# A Minibinder for the Disintegrin Domain of Agkistin

The target is the disintegrin domain of agkistin, a zinc metalloproteinase-disintegrin from the pit viper Gloydius halys.

Target sequence: PPVCGNYYLEVGEDCDCGPPANCQNPCCDAATCRLTPGSQCAEGLCCEQCSFMKEGTVCRIARGDDLDDYCNGISAGCPRNPSHA

Starting binder, 93 residues: QSPIEMIVDNLVEILEEREQRGELTEDQAVLLAILLRIRDAVRSGRLDPAASIRELEAGIDYAERSPDYLRDYEEMENILIALRKLIRFLRQQ

Co-folded model of the target and the binder:
């Protein structure tokens, strides 16, 4: 079962900011592991100030012959560019 | 229990459970090895935050470029999110 307060985001949680006393993320209600009112997201490379970053924002910089990865504007995660494969 | 200790202990437990199930990927094994060394350093009072951050950043970079990343995307994303929280607390040391 999911454990709220262990810093690890599990199925059924919006976020996991650890124990309430240790939480430094205003987007996350640490006691309930839910987003605070008005927040779209709390965690992820494409989450900034509790909102999704705009589609096309670089969230992972290319190295060598890789390509940059970009936010999709509708989720907090930084999707991997298929050309990495 | 400090945030650093909590995150390390919890991530080790998660990754060791995956190992028991035969589900530990190569990139996850690298991360587990790093976390075990950090746990040992914390428990012995010999934690070097800068060195730990360097190891974690290297492990994250390796994992993000691994073919296994796409196979376990949601699990890896959650692991990497937790690792970034660990780095944040280490920087506060």
């Amino acid at each position: 079962p999911p454990v709220c307060g262990n810093y690890y985001l599990e199925v059924g949680e919006d976020c996991d900011c650890g124990p309430p006393a240790n939480c430094q993320n205003p987007c996350c209600d640490a006691a309930t592991c839910r987003l605070t009112p008005g927040s779209q997201c709390a965690e992820g490379l494409c989450c900034e100030q509790c909102s999704f970053m705009k589609e096309g924002t670089v969230c992972r910089i290319a190295r060598g012959d890789d390509l940059d990865d970009y936010c999709n504007g509708i989720s907090a995660g930084c999707p991997r560019n298929p050309s990495h494969a | 229990q400090s945030p650093i200790e909590m995150i390390v202990d919890n991530l080790v437990e998660i990754l060791e459970e995956r190992e028991q199930r035969g589900e530990l990927t190569e990139d996850q094994a690298v991360l587990l090895a790093i976390l075990l060394r950090i746990r040992d350093a914390v428990r012995s009072g010999r934690l070097d935050p800068a060195a730990s951050i360097r190891e974690l950043e290297a492990g994250i970079d390796y994992a993000e470029r691994s073919p296994d990343y796409l196979r376990d995307y949601e699990e890896m994303e959650n692991i990497l999110i937790a690792l970034r929280k660990l780095i944040r607390f280490l920087r506060q040391q």

The site consists mostly of loops. Target Tyr7 and Tyr8 meet the binder's helices 1 and 4, target Glu43 and Leu45 lie against helix 4, and target Arg60, Arg63 and Arg80 face helix 3 and the following loop.

All structures and binding outcomes here are computed, not measured. Each variant mutates the running best, which at first is the starting binder.

## Glutamate 75 to isoleucine

Predicted affinity is essentially unchanged. Binder Glu75, in helix 4, hydrogen-bonds to target Tyr8, whereas isoleucine only grazes it. The bond appears dispensable, but the mutation is not kept.

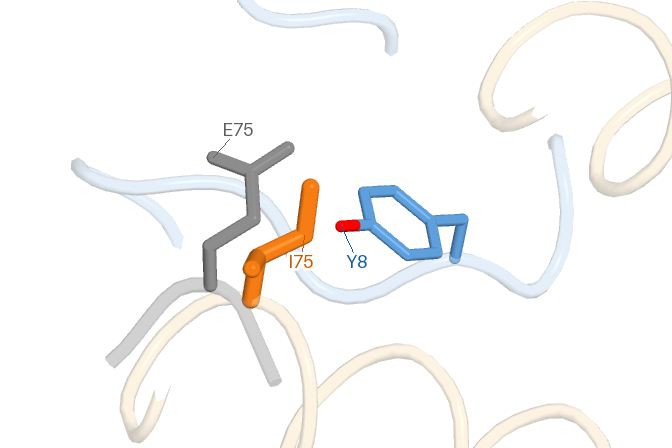
Glutamate 75 (gray) to isoleucine (orange), beside target Tyr8 (blue). Dashes in these pictures mark polar contacts in a single prediction; the description keeps to bonds found in a majority of the models.

## Leucine 70 to aspartate, alanine 82 to isoleucine

The variant scores below the running best. In the binder's loop, Asp70 adds a salt bridge to target Arg80. In helix 4, Ile82 rests against target Tyr8, but binder Leu11 loses its packing there, as does Lys85 against target Tyr7. Crowding around the rings is a possible cause.

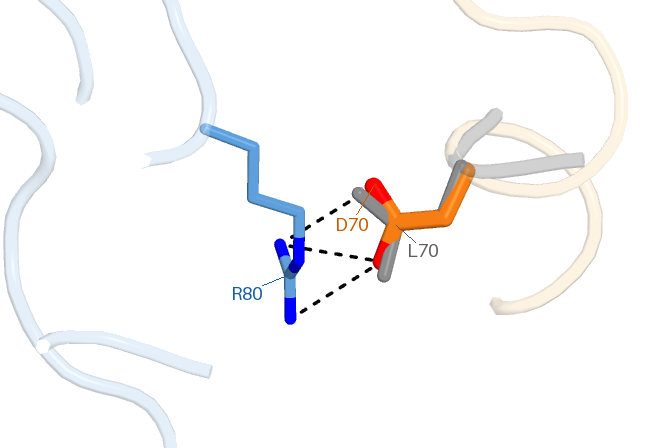
Leucine 70 to aspartate near target Arg80, with the old binder superimposed on the new pose.

## Aspartate 61 to arginine, leucine 70 to aspartate

Predicted affinity holds steady. Helix 3 loses the salt bridge from Asp61 to target Arg63, while binder Asp70 forms one with target Arg80. The two changes may offset each other.

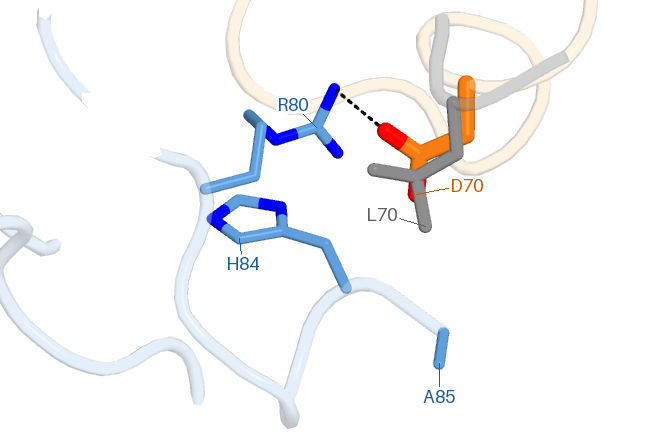
Leucine 70 to aspartate, with target Arg80, His84 and Ala85.

## Arginine 65 to glutamate, leucine 70 to tyrosine

This pair scores level with the running best. Glu65 removes a positive charge from helix 3 beside target Arg63, yet touches that residue without forming a salt bridge. Binder Tyr70 lies against target Arg80, much as leucine does.

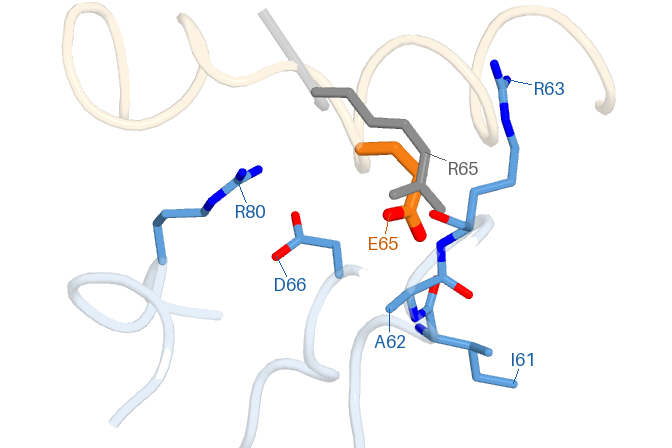
Arginine 65 to glutamate, with target Ile61, Arg63 and Arg80.

## Lysine 85 to glutamate

Predicted affinity falls. Binder Lys85, in helix 4, leans on target Tyr7, hydrogen-bonds to the backbones of Tyr7 and Asp16, and pairs with Glu43. A carboxylate cannot donate those bonds and would probably repel Glu43, although the variant's placement is too uncertain to show this.

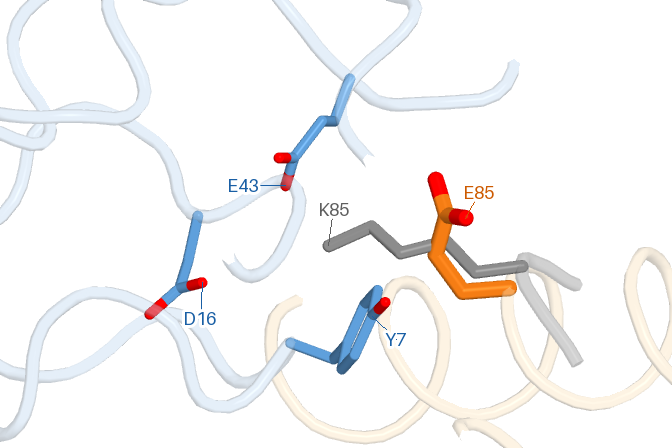
Lysine 85 to glutamate, with target Tyr7, Asp16 and Glu43.

## Isoleucine 7 to valine, glutamine 92 to asparagine

The variant is predicted to bind about as tightly as before. In helix 1, Val7 preserves the packing against target Tyr7. In helix 4, the shorter Asn92 loses a hydrogen bond to target Gln24, apparently at little cost.

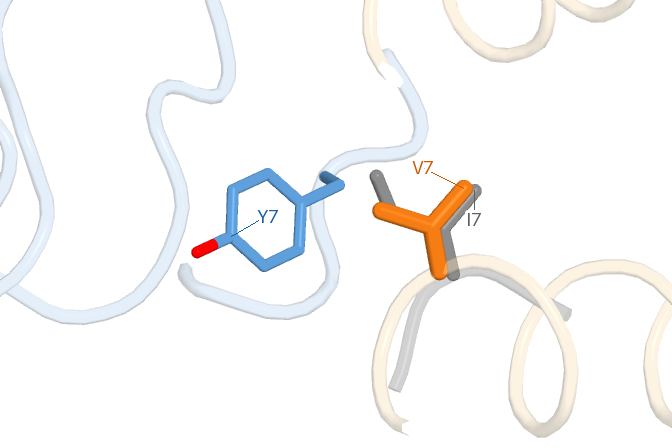
Isoleucine 7 to valine, beside target Tyr7.

## Leucine 11 to isoleucine, glutamate 75 to phenylalanine

Predicted affinity hardly moves. Ile11, in helix 1, takes over leucine's contact with target Tyr8. Binder Phe75 gives up the hydrogen bond to that tyrosine and makes little contact with its ring.

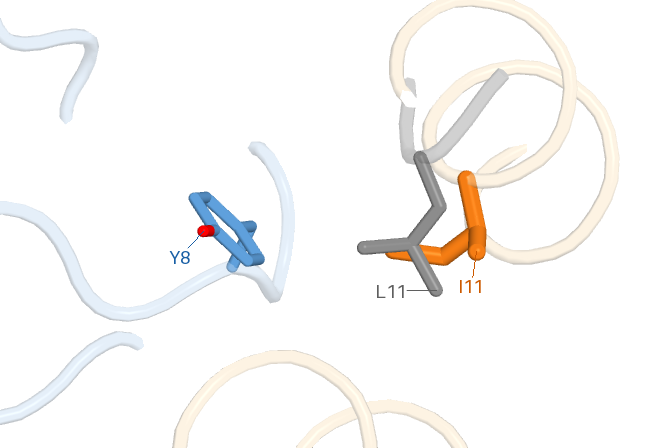
Leucine 11 to isoleucine, beside target Tyr8.

## Leucine 70 to proline, phenylalanine 89 to methionine

The variant scores on a par with the starting binder, which remains the running best. Met89, in helix 4, covers target Tyr7 as phenylalanine does, suggesting that a nonpolar chain suffices. Binder Pro70 only brushes target Arg80, and binder Leu11 loses its packing against target Tyr8.

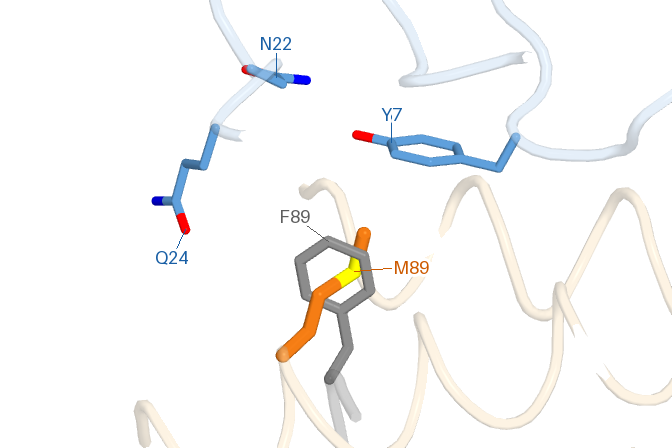
Phenylalanine 89 to methionine, with target Tyr7, Asn22 and Gln24.

## Leucine 35 to alanine, arginine 65 to tyrosine

Predicted affinity rises, and both mutations are carried forward. Where binder Arg65 sets a like charge beside target Arg63, Tyr65 lies against target Arg60 and Arg63 and hydrogen-bonds to the backbone of target Ile61. Binder Glu75 and Ala82 also gain packing against target Tyr8.

Aromatic rings suit the flat, charged ends of arginines. Since position 35, in helix 2, makes no lasting target contact, the tyrosine is the likelier contributor, but its effect is not isolated.

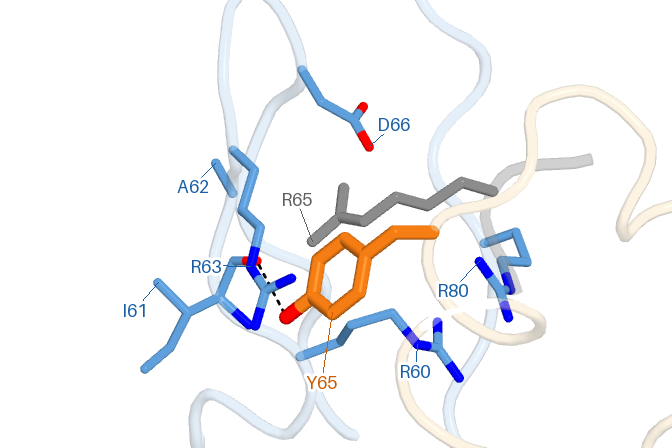
Arginine 65 to tyrosine, with target Arg60, Ile61 and Arg63.

## Arginine 84 to asparagine

This mutation is predicted to weaken binding. Arg84, in helix 4, rests on target Leu45, and asparagine loses that contact. Arginine probably serves here through its reach and the nonpolar stem of its side chain.

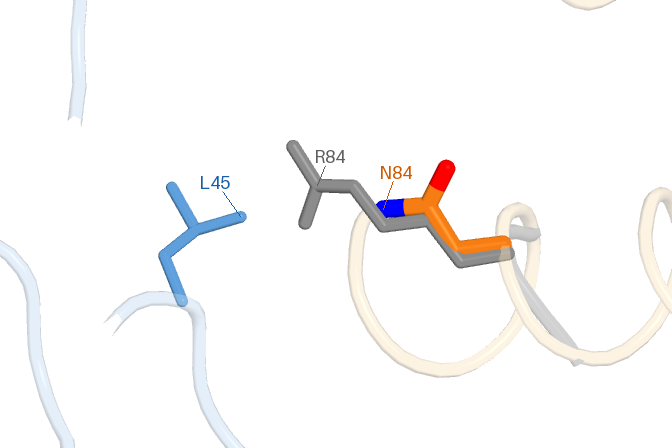
Arginine 84 to asparagine, beside target Leu45.

## Arginine 84 to serine, phenylalanine 89 to histidine

Predicted affinity is far lower. Binder Ser84 fails to reach target Leu45, and His89 only skims target Tyr7 and Gln24, against which phenylalanine packs. Losing two packing sites along one helix may explain the size of the drop.

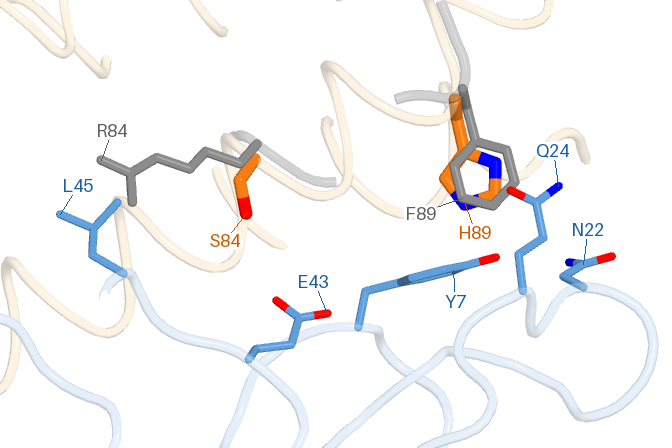
Arginine 84 to serine and phenylalanine 89 to histidine, with target Tyr7, Gln24 and Leu45.

## Proline 3 to isoleucine, lysine 85 to valine

The variant is predicted to bind more weakly. Binder Val85 loses lysine's polar bonds and scarcely reaches target Tyr7 or Glu43, though binder Arg88 takes up the salt bridge. In helix 1, Ile3 meets target Asn22, while binder Met6 leaves target Tyr7 and Pro19. Either mutation could be responsible.

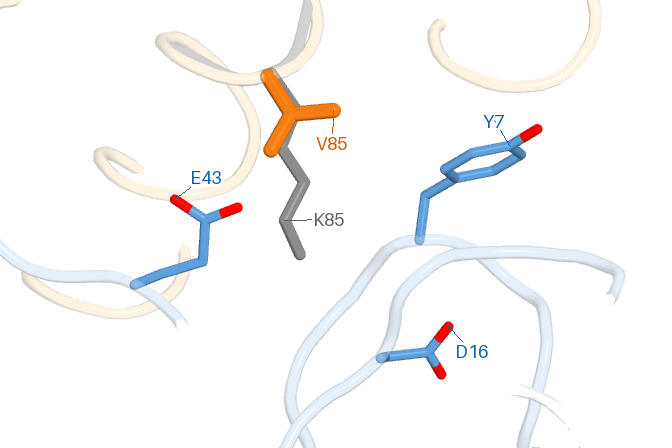
Lysine 85 to valine, with target Tyr7, Asp16 and Glu43.

## Isoleucine 14 to serine, glutamate 64 to methionine

Predicted affinity falls steeply. Ser14, in helix 1, still touches target Tyr8 and adds a hydrogen bond, but binder Glu75, Asn78 and Ile79 stop packing around the ring. Met64, in helix 3, lies against target Arg60, and the backbone hydrogen bond to target Arg80 disappears. Both a looser pocket for Tyr8 and the removal of an acid near the arginines may contribute.

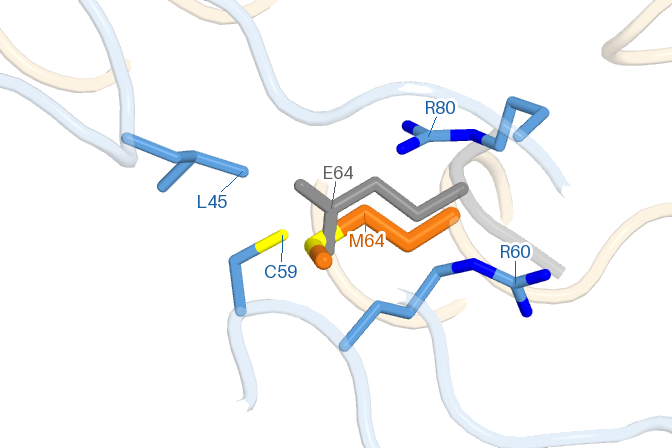
Glutamate 64 to methionine, with target Arg60 and Arg80.

## Isoleucine 7 to valine, isoleucine 14 to phenylalanine

This combination scores below the running best. Binder Val7 and Phe14 keep contact with target Tyr7 and Tyr8, respectively, but packing is lost between binder Glu75 and target Tyr8, and between binder Phe89 and target Gln24. Since an earlier variant tolerates Val7, the bulk of Phe14 is the likelier cause.

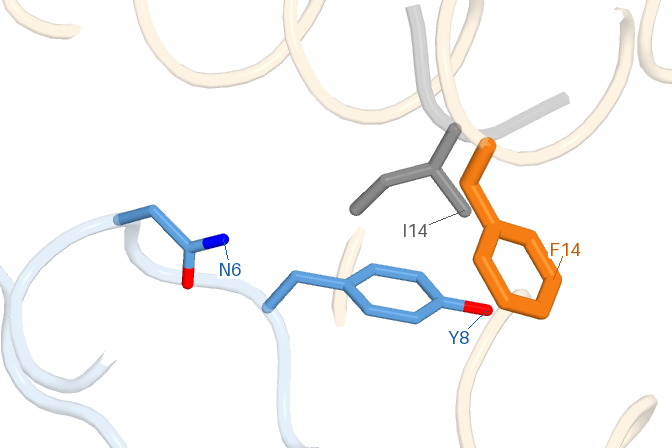
Isoleucine 14 to phenylalanine, with target Asn6 and Tyr8.

## Lysine 85 to isoleucine

The variant is predicted to bind more tightly and becomes the running best. Binder Ile85 gives up lysine's polar bonds but packs against target Tyr7 and Glu43, while binder Arg88 supplies the salt bridge to Glu43. Binder Ala82 loses its packing against target Tyr8.

Isoleucine probably costs less to strip of water than lysine, and its extra carbon may fill space that valine leaves empty.

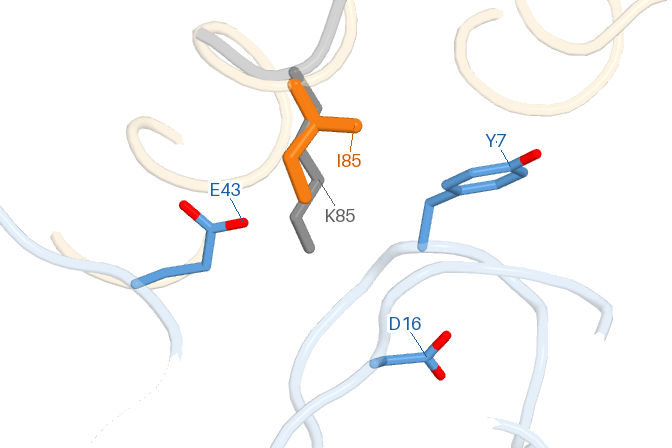
Lysine 85 to isoleucine, with target Tyr7, Asp16 and Glu43.

## Tyrosine 65 to isoleucine, isoleucine 85 to histidine

The pair scores far below the running best. It removes the ring beside target Arg60 and Arg63 and puts a polar group at the position facing target Tyr7. The complex cannot be modelled reliably, so the new contacts and each mutation's share are unknown.

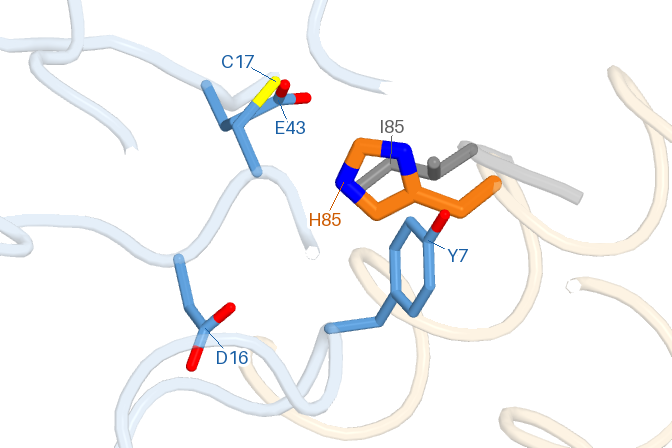
Isoleucine 85 to histidine, with target Tyr7, Asp16 and Glu43.

## Alanine 82 to threonine

Predicted affinity is higher, and the mutation is kept. Binder Ala82 makes only glancing contact with target Tyr7 and Tyr8, whereas threonine hydrogen-bonds to the backbone of Tyr7. Its small hydroxyl-bearing side chain may satisfy a backbone group left unpaired by the removal of binder Lys85.

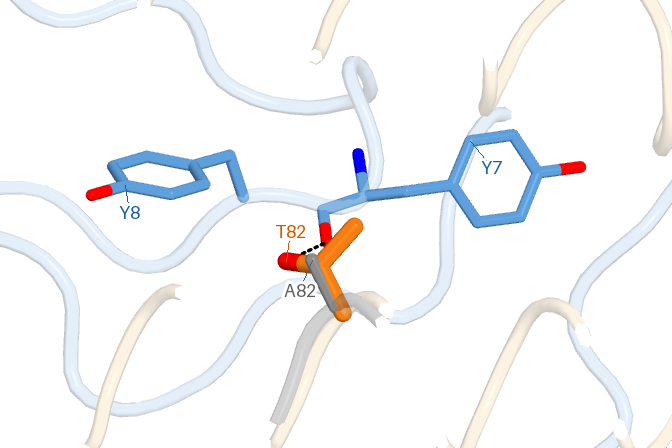
Alanine 82 to threonine, with target Tyr7 and Tyr8.

## Tyrosine 73 to glycine, glutamate 77 to aspartate

These mutations are predicted to strengthen binding, and both join the running best. Neither new residue in helix 4 holds a target contact: Gly73 loses a hydrogen bond to the backbone of target Cys78, and Asp77 loses faint contacts with target Arg60 and Gly77. Binder Glu64, however, gains salt bridges to target Arg60 and Arg80. The benefit may be indirect, since contacts at the mutated positions do not explain it.

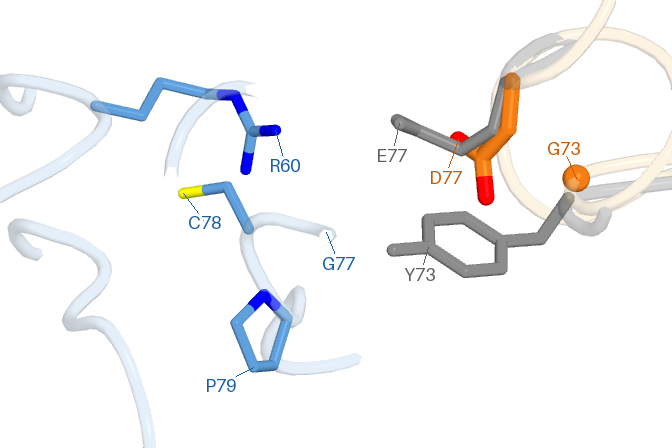
Tyrosine 73 to glycine and glutamate 77 to aspartate, with target Arg60, Gly77 and Cys78.

## Leucine 11 to valine

Predicted affinity is lower. Valine appears too short to reach target Tyr8, which both leucine and isoleucine can touch. Binder Glu75 also loses its hydrogen bond to Tyr8, and binder Glu64 its salt bridge to target Arg80, despite new packing by binder Pro3 and Thr82. These wider losses may matter, since an earlier variant loses the Leu11 contact without penalty.

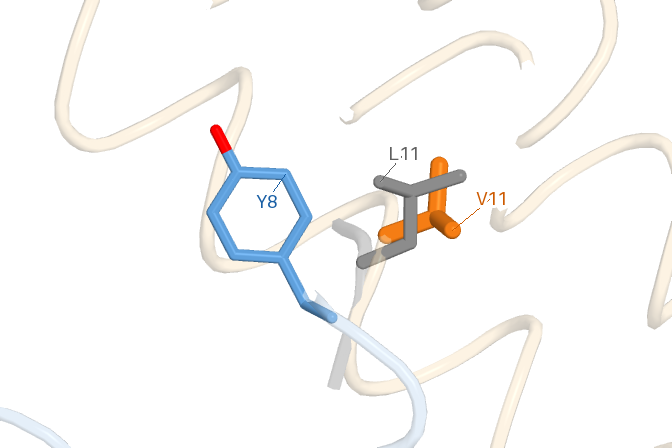
Leucine 11 to valine, beside target Tyr8.

## The final design and what the target wants

The best design scores far above the start, with a confidently predicted interface. It carries leucine 35 to alanine, arginine 65 to tyrosine, tyrosine 73 to glycine, glutamate 77 to aspartate, alanine 82 to threonine and lysine 85 to isoleucine.

Final sequence: QSPIEMIVDNLVEILEEREQRGELTEDQAVLLAIALRIRDAVRSGRLDPAASIRELEAGIDYAEYSPDYLRDGEEMDNILITLRILIRFLRQQ

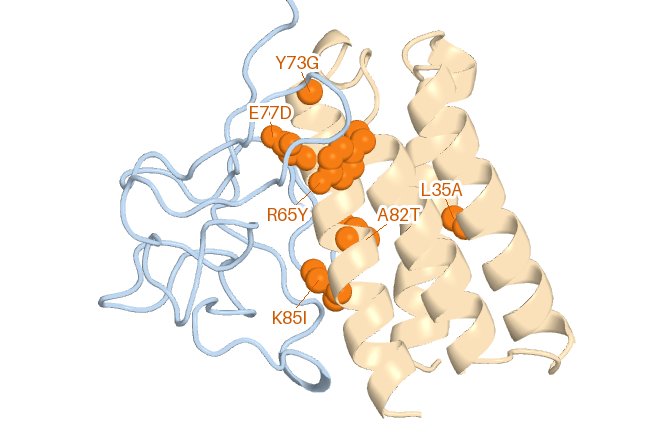
The final complex, with the target pale blue, the binder pale orange and the mutated side chains as orange spheres.

The predictions favor a snug, largely nonpolar cradle for the two tyrosines. Binder Ile7, Ile85 and Phe89 surround target Tyr7, whose backbone bonds to binder Thr82. Binder Leu11, Ile14, Asn78 and Ile79 enclose target Tyr8. Nearby, a long side chain at binder position 84 reaches target Leu45, and binder Arg88 pairs with target Glu43. Opposite the target's arginines, the favored arrangement is tyrosine at binder position 65 with acids at 61 and 64.

The predictions disfavor shortening binder residues 11 or 84 and placing glutamate at 85. Paired mutations argue less firmly against serine or phenylalanine at 14, isoleucine at 82, valine or histidine at 85, and histidine at 89. The hydrogen bonds from binder positions 75 and 92 appear expendable, and a new polar bond seems most useful when it leaves the surrounding packing intact.